# Mutational analysis of an antibody Fv against LytN

The target was the peptidase C51 domain of the probable cell wall hydrolase LytN from Staphylococcus aureus.

Target sequence: NSSTLNYLKTLENRGWDFDGSYGWQCFDLVNVYWNHLYGHGLKGYGAKDIPYANNFNSEAKIYHNTPTFKAEPGDLVVFSGRFGGGYGHTAIVLNGDYDGKLMKFQSLDQNWNNGGWRKAEVAHKVVHNYENDMIFIR

Starting Fv, numbered sequentially along each chain: VH: QITLKESGPTLVKPTQTLTLTCTFSGFSLSTSGVRVSWIRQPPGKALEWLASIKYNGSTNNNPSLKSRLTVTKDTSKNQVVLTMTNMDPVDTATYYCARSNSGGGGIGAFDVWGQGTLVTVSS VL: DIQMTQSPSSLSTSVGDRVTITCRASQGIDIRLAWYQQKPGKAPKLLIYAADSLESGVASRFSGSGSGTDFTFTISSLQPEDVATYFCQQYDELPTTFGQGTKLEIK

Co-folded model of the target and the binder:
């Protein structure tokens, strides 16, 4: 909704380090957002573990990508271990149908280009292909 | 459904230039993190990665072959083209194109492959 | 370049048996290792990525483990359709490199 999108704009173009360690990781951005929503961060050894290491009972539901699934603004997207050097990636959806064909979505990402270690990669918009093994949290 | 298919000549003479085209569908090579790669397999031997091309047109070539390889793309046609110069009988192999999507962290695993095309280099 | 050494080079065993194939990297690659199945005349098929993650649609009898330099691929109960050549790929650095393969047959 518009309230969510307005908040997410405040995160754009800044570096976020939720736990004070390892620079500006993708997980840090998502933790800032989740803490804004619910007062706490998320657990996981890597970003890929987020759907399995957390209890979302009253806060959110887990959706697996399908050919007809449309992500919504504010959804977390979790990328499998094919990403992030084996540890996954995570981001916050801004536009669930970027191309009008449900093949692409846009999200707010940090460390997508692996520059967060150097604190050289601020949160920014990225356009992604939907991938079969993506998980969305709403 | 993601598909890739290799096309080009199946017989090439030594010293000639090989040009292969990979035509794909079901994904976009315009998003960050997606790559199309060329990989070959000589009969009975291990796979050898040749080159990759990214969404922004930048390429990586296997250093052992780098001066012989050129990879280009035509995003509007969903095609990636490999050009390999100065072919030799040792280059006889099945040539595959394959895709990966791993983000900014490297080439990744190849989740979808073309069927491959055998190229024989013989006089 | 990172060399990938597979063992054994070939293996003949019975339906239902447990199959184990190993892959060793010449330097640490963390978990950036994939396993592929290749049947004669066909393209490779990705089975496992990130050392132990099963690709979508792949049977649960296939598994992988390991990190660093030593990796293991296992078929818990061999089926007739598993006759193929299996090989690993490191994708920690370019050039990405592959093992020479293990040819699996049923006796």
């Amino acid at each position: 909704n518009s309230s969510t999108l307005n908040y997410l704009k405040t995160l754009e173009n800044r570096g976020w380090d939720f736990d004070g360690s390892y620079g500006w990781q993708c997980f840090d951005l998502v933790n800032v957002y989740w803490n804004h929503l619910y007062g706490h961060g998320l657990k996981g050894y890597g970003a890929k573990d987020i759907p399995y290491a957390n209890n979302f009972n009253s806060e959110a539901k887990i959706y697996h990508n399908t050919p007809t699934f449309k992500a919504e603004p504010g959804d977390l997207v979790v990328f499998s271990g094919r990403f992030g050097g084996g540890y996954g990636h995570t981001a916050i959806v801004l536009n669930g149908d970027y191309d009008g064909k449900l093949m692409k979505f846009q999200s707010l990402d940090q460390n997508w280009n692996n520059g967060g270690w150097r604190k050289a990669e601020v949160a920014h918009k990225v356009v992604h292909n939907y991938e079969n093994d993506m998980i969305f949290i709403r | 459904q993601i598909t890739l298919k290799e096309s080009g000549p199946t017989l090439v003479k030594p010293t000639q230039t090989l040009t292969l085209t990979c035509t794909f569908s079901g994904f976009s090579l315009s998003t960050s993190g997606v790559r199309v790669s060329w990989i070959r397999q000589p009969p009975g031997k291990a796979l050898e990665w040749l080159a990759s091309i990214k969404y922004n047109g930048s390429t990586n070539n296997n250093p052992s072959l780098k001066s012989r390889l050129t990879v280009t793309k035509d995003t509007s046609k969903n095609q990636v083209v490999l050009t390999m110069t100065n072919m030799d009988p040792v280059d006889t192999a099945t040539y595959y194109c394959a895709r990966s999507n791993s983000g900014g962290g490297g080439i990744g695993a190849f989740d979808v492959w073309g069927q491959g095309t055998l190229v024989t280099v013989s006089s | 370049d990172i060399q990938m050494t597979q063992s054994p080079s070939s293996l003949s065993t019975s339906v239902g048996d447990r199959v184990t194939i190993t892959c060793r990297a010449s330097q640490g690659i963390d978990i950036r290792l994939a396993w592929y199945q290749q049947k004669p005349g066909k393209a490779p098929k990705l089975l496992i990525y990130a050392a132990d993650s099963l690709e979508s649609g792949v049977a649960s009898r296939f598994s992988g483990s390991g990190s660093g330099t030593d990796f293991t691929f296992t078929i818990s109960s061999l089926q007739p359709e598993d006759v193929a050549t299996y090989f690993c790929q490191q994708y920690d650095e370019l050039p990405t490199t592959f093992g020479q393969g293990t040819k699996l047959e049923i006796k």

All structures and binding effects described here were inferred by computation, and none was measured.

## Heavy S102→Q and light D92→E

Heavy S102 in CDR-H3 grazed target R82, F83 and G84, while light D92 in CDR-L3 had no stable contact. Computed binding went down slightly, and the starting design remained the current lead. Heavy Q102 still made only glancing contacts, and light E92 did not engage the target. Light E55 gained a salt bridge to target R82, but heavy N101 stopped packing against target E131, which may have offset the gain.

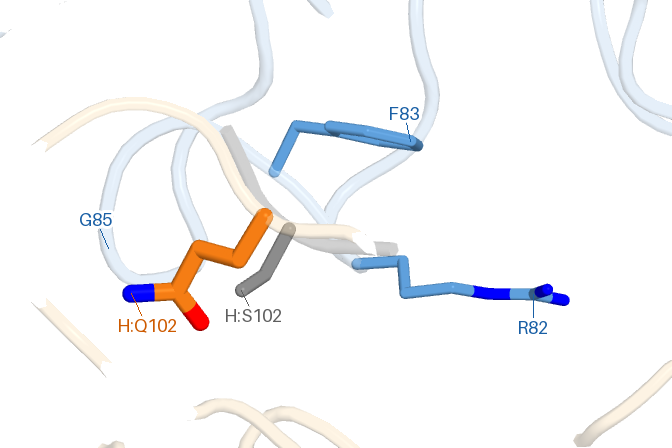
Heavy S102→Q near target R82, F83 and G85, with the old side chain gray, the new one orange and target residues blue. Here and below, any dashes link polar atoms that lie close in one sampled model; the text counts only contacts that most of the models share.

## Heavy R35→G and N101→D

Heavy R35 in CDR-H1 had no regular partner, whereas heavy N101 in CDR-H3 lay against target F83 and E131 and hydrogen-bonded to the latter. The calculation strongly disfavored this mutant. No reliable complex emerged. Repulsion between the new aspartate and target E131 was plausible, although the two mutations were not separated.

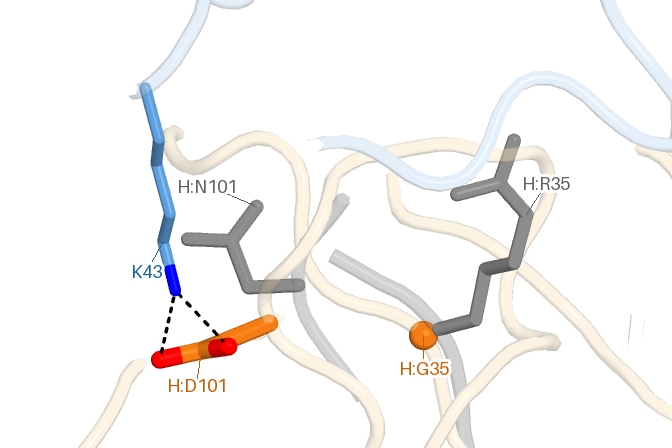
Heavy R35→G and N101→D, shown with target K43.

## Heavy T31→K and G33→E

In CDR-H1, heavy T31 rested against target K104, V127 and H128 and hydrogen-bonded to N129, while heavy G33 brushed target W112. The mutant was expected to be a much weaker binder. Its placement was uncertain, possibly because two long, charged side chains did not fit where small ones had sat.

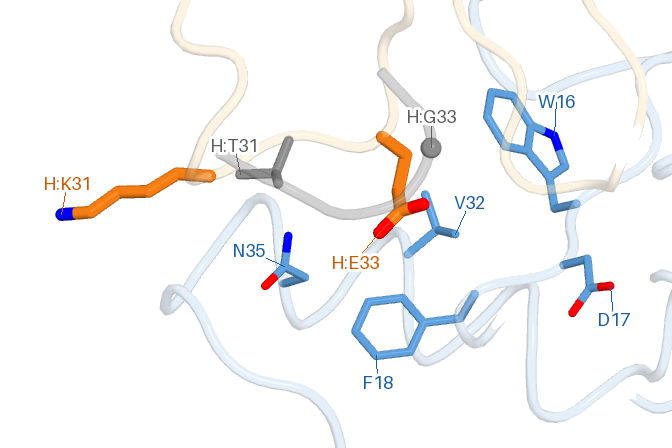
Heavy T31→K and G33→E, shown with target W16, D17, F18, V32 and N35.

## Heavy G103→F and light D30→Y

Heavy G103 in CDR-H3 lightly touched target F83 and W112, and light D30 in CDR-L1 hydrogen-bonded to target Y87. Computed binding fell sharply, and no dependable binding mode was found. Phenylalanine may have distorted the glycine-rich loop, or tyrosine may have disrupted the light-chain hydrogen bond.

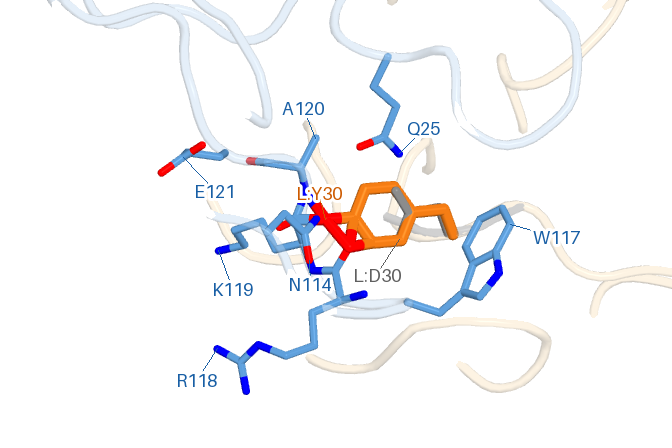
Light D30→Y, shown with target Q25, N114 and W117 through E121.

## Heavy G104→Q

Heavy G104 in CDR-H3 shared a backbone hydrogen bond with target W112. Glutamine was slightly disfavored by the calculation. It packed against and hydrogen-bonded to target N113, but the backbone bond disappeared. Also lost were the packing of heavy S32 against target W112, that of light I31 against target G86, and the bond from light D30 to target Y87. The new contact apparently did not quite repay these losses.

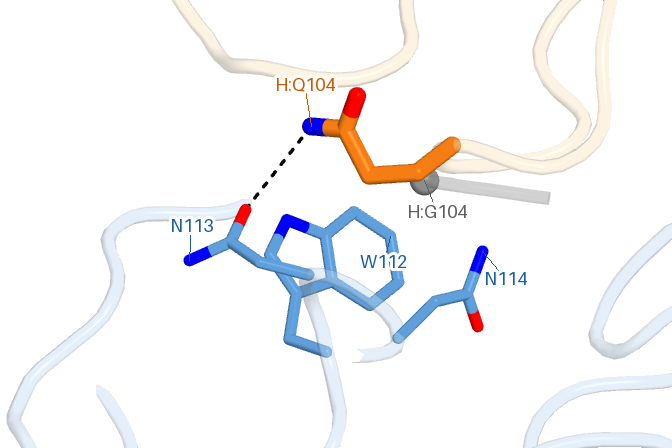
Heavy G104→Q beside target W112, N113 and N114.

## Heavy A109→W

Heavy A109 in CDR-H3 made no persistent contact with the target. With tryptophan there, computed binding went up, and this mutant became the current lead.

The indole packed against target R82 and G85, probably covering surface that alanine could not reach. The Fv also shifted. In CDR-H2, heavy K54 gained a hydrogen bond to the backbone of target N113, and heavy Y55 bonded to the same residue. Heavy G103 paired backbone to backbone with target G84. In exchange, heavy S28 and S30 lost their bonds to target K104, and S28 also released target N129.

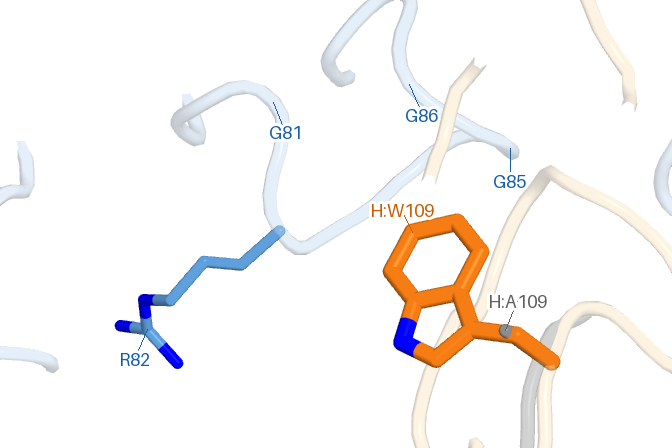
Heavy A109→W with target G81, R82, G85 and G86.

## Heavy S58→D and light Y91→A

Heavy S58 in CDR-H2 had no stable contact, while light Y91 in CDR-L3 lay against target G85 and hydrogen-bonded to its backbone. A much weaker binder than the current lead was predicted. Neither new residue engaged the target. Heavy T31 and S32 gained bonds to target N129 and V127, respectively, but both CDR-H2 bonds to target N113 were lost, as was the packing of heavy S32 against target W112. Removal of the tyrosine seemed the likelier cause.

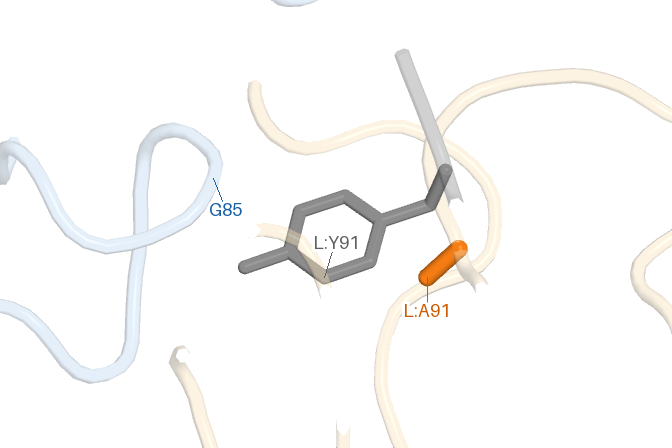
Light Y91→A beside target G85.

## Heavy S58→D and N60→D

Neither heavy S58 nor heavy N60, both in CDR-H2, touched the target consistently. The calculation favored the pair, and both joined heavy W109 in the current lead. The aspartates made no stable contacts either, so contacts did not explain the gain, though a longer-range electrostatic effect was possible. The result also pointed further toward light Y91→A as the damaging mutation in the preceding mutant.

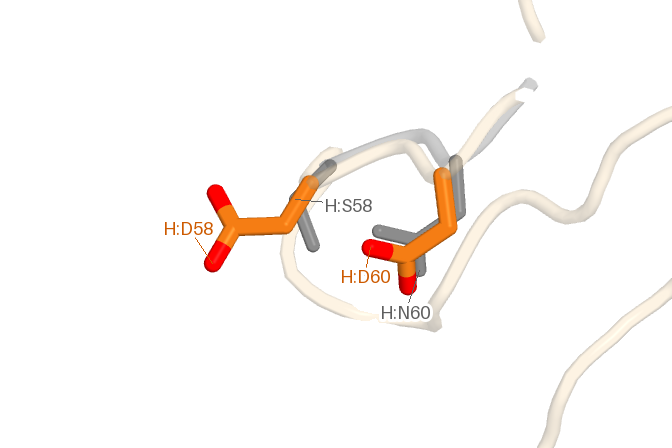
Heavy S58→D and N60→D, with no target residue near enough to draw.

## Heavy S32→G and light D30→Y

Heavy S32 in CDR-H1 packed against and hydrogen-bonded to target W112, and light D30 now bonded to both target Y45 and Y87. Computed binding dropped steeply. The complex could not be modelled with confidence. Each mutation replaced a hydrogen-bonding residue, so either could have been responsible.

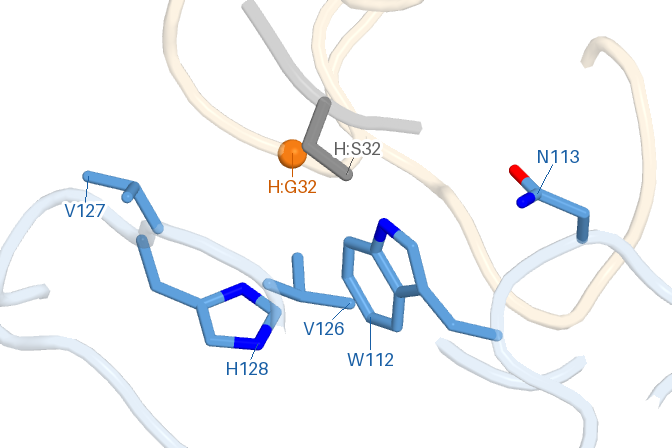
Heavy S32→G with target W112, N113, V126, V127 and H128.

## Heavy G106→L and light R32→W

Heavy G106 in CDR-H3 skimmed target N114 and G115, while light R32 in CDR-L1 rested against target Y87. This combination was heavily disfavored by the calculation and yielded no trustworthy pose. Added bulk at either position may have crowded the target loops.

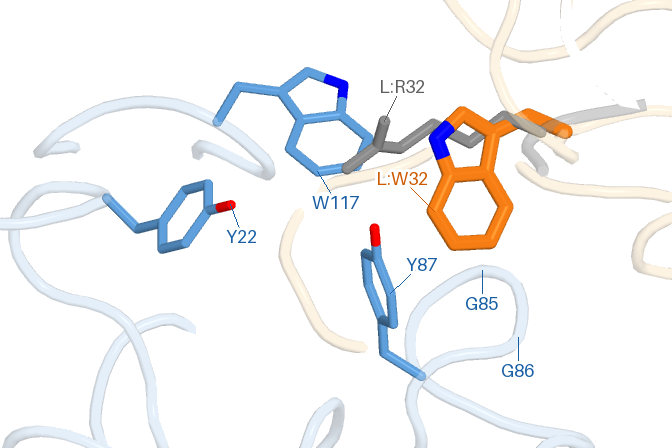
Light R32→W with target Y22, G85, G86, Y87 and W117.

## Heavy G106→H

Heavy G106, with its faint contacts to target N114 and G115, was next mutated alone. The result was expected to be a weaker binder. Histidine only grazed target G84, G85 and G116, although heavy N101 gained packing against target F83. The contacts gave no clear explanation, but a need for glycine's small size or flexibility would fit both the histidine and leucine results.

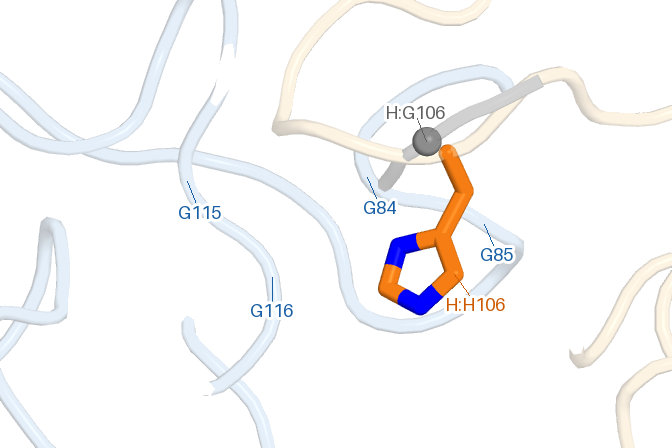
Heavy G106→H among target G84, G85, G115 and G116.

## Heavy R35→S and light D30→Y

In the current lead, heavy R35 hydrogen-bonded to the backbone of target N113, and light D30 to target Y45 and Y87. Computed binding went far down, with no reliable placement of the Fv. All three mutants carrying light D30→Y had behaved this way, suggesting that a bulky ring could not replace the short carboxylate beside the two target tyrosines.

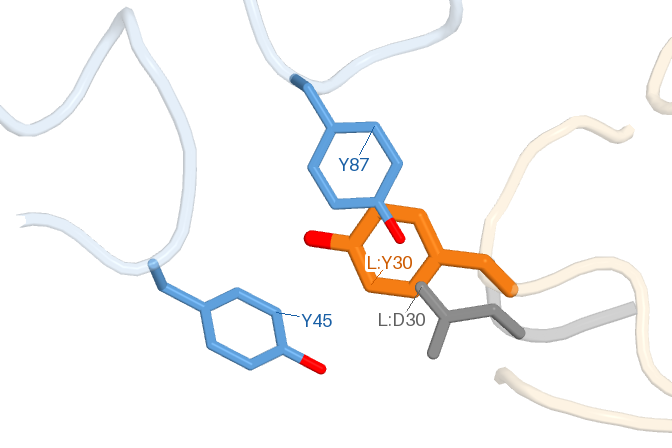
Light D30→Y beside target Y45 and Y87.

## Light D30→S and Y49→L

Light D30 bonded to target Y45 and Y87, and the framework residue light Y49 lay against target R82. The mutant was expected to bind much more weakly, and its binding mode was unresolved. Serine may have been unable to bridge the tyrosines, or leucine may have been a poor substitute for a flat ring against arginine.

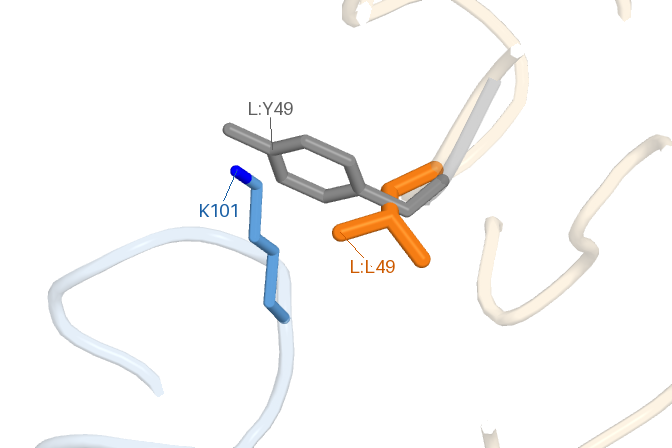
Light Y49→L, shown with target K101.

## Heavy R35→S and D58→E

Heavy R35 bonded to the backbone of target N113, while heavy D58 had no regular partner. The calculation slightly favored this mutant, which became the current lead. Neither new residue contacted the target steadily, leaving the small gain unexplained. The arginine's bond appeared dispensable, which further implicated light D30→Y in its earlier pairing with heavy R35→S.

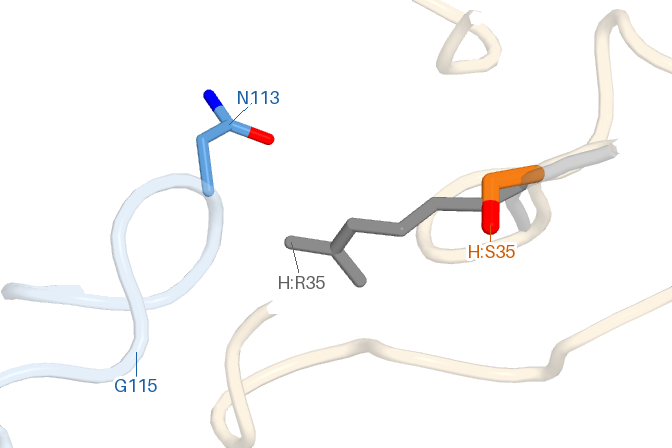
Heavy R35→S near target N113 and G115.

## Heavy S35→G and N101→E

Heavy S35 had no stable contact, and heavy N101 by now only brushed target R82 and F83. Computed binding went down. Contacts at both positions were unchanged. Heavy D111 gained a salt bridge to target R82 and heavy S102 a backbone bond to target G84, but heavy R99 approached the like-charged target R82, and light R32 lost a hydrogen bond to target Y87. Glycine at heavy 35 with an acid at heavy 101 had now been disfavored twice, without revealing which mattered.

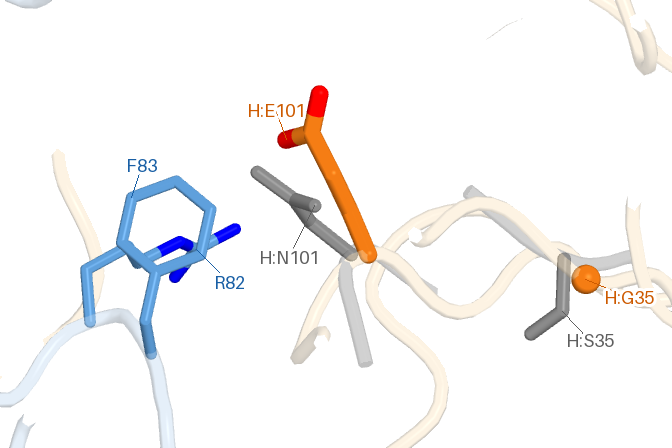
Heavy S35→G and N101→E with target R82 and F83.

## Light Y49→T

Light Y49 packed against target R82. Threonine in its place was strongly disfavored by the calculation. It made no lasting contact, and hydrogen bonds were lost from heavy G103 to target G84, heavy G104 to target W112, and light R32 to target Y87. New bonds from heavy Y55 to target W112 and from heavy S102 to target G84 and G85 did not compensate. The ring probably helped seat the Fv against R82, consistent with the earlier leucine-containing mutant.

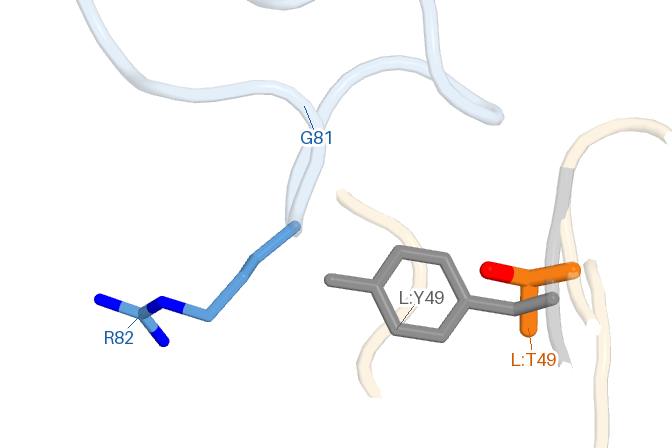
Light Y49→T beside target G81 and R82.

## Heavy R35→S, S58→E, N60→D and A109→W combined

The best design carried these four heavy-chain mutations and an unchanged light chain. It was expected to be a much stronger binder than the starting Fv, and its interface was predicted with moderate confidence.

Final Fv: VH: QITLKESGPTLVKPTQTLTLTCTFSGFSLSTSGVSVSWIRQPPGKALEWLASIKYNGETDNNPSLKSRLTVTKDTSKNQVVLTMTNMDPVDTATYYCARSNSGGGGIGWFDVWGQGTLVTVSS VL: DIQMTQSPSSLSTSVGDRVTITCRASQGIDIRLAWYQQKPGKAPKLLIYAADSLESGVASRFSGSGSGTDFTFTISSLQPEDVATYFCQQYDELPTTFGQGTKLEIK

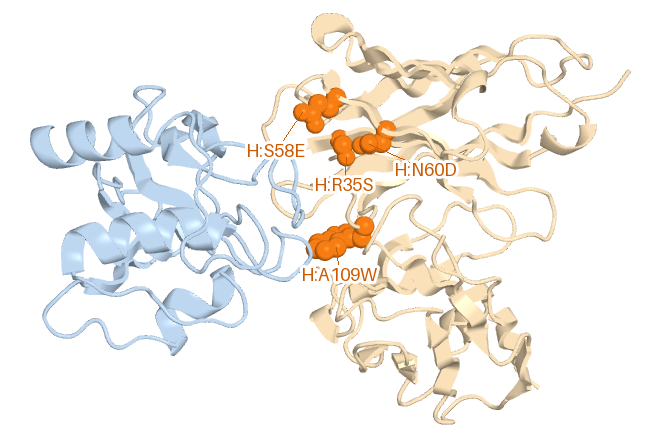
The final complex, with the target pale blue, the binder pale orange and side chains that differ from the start as orange spheres.

The predictions favored a binder that gripped two target loops, G81 to Y87 and N111 to G115. The first called for aromatic side chains: light Y49 against target R82, light Y91 against target G85, and heavy W109, the only individually isolated gain, against both. Target Y87 was held by light I31, R32 and the short, acidic D30, which also reached target Y45. The second loop suited hydrogen-bonding partners, with the small heavy S32 at target W112 and heavy K54 and Y55 at target N113. Heavy G103 and G104 linked the two loops through backbone bonds.

Acids at heavy 58 and 60 and serine at heavy 35 were favored only in paired mutations, without direct contacts. The calculations argued against enlarging the CDR-H3 glycines at heavy 104 and 106 or removing the ring at light 49. On the less certain evidence of double mutants, they also argued against replacing light D30 or Y91 or heavy S32, adding bulk at heavy 103 or light 32, and placing charges at heavy 31, 33 or 101.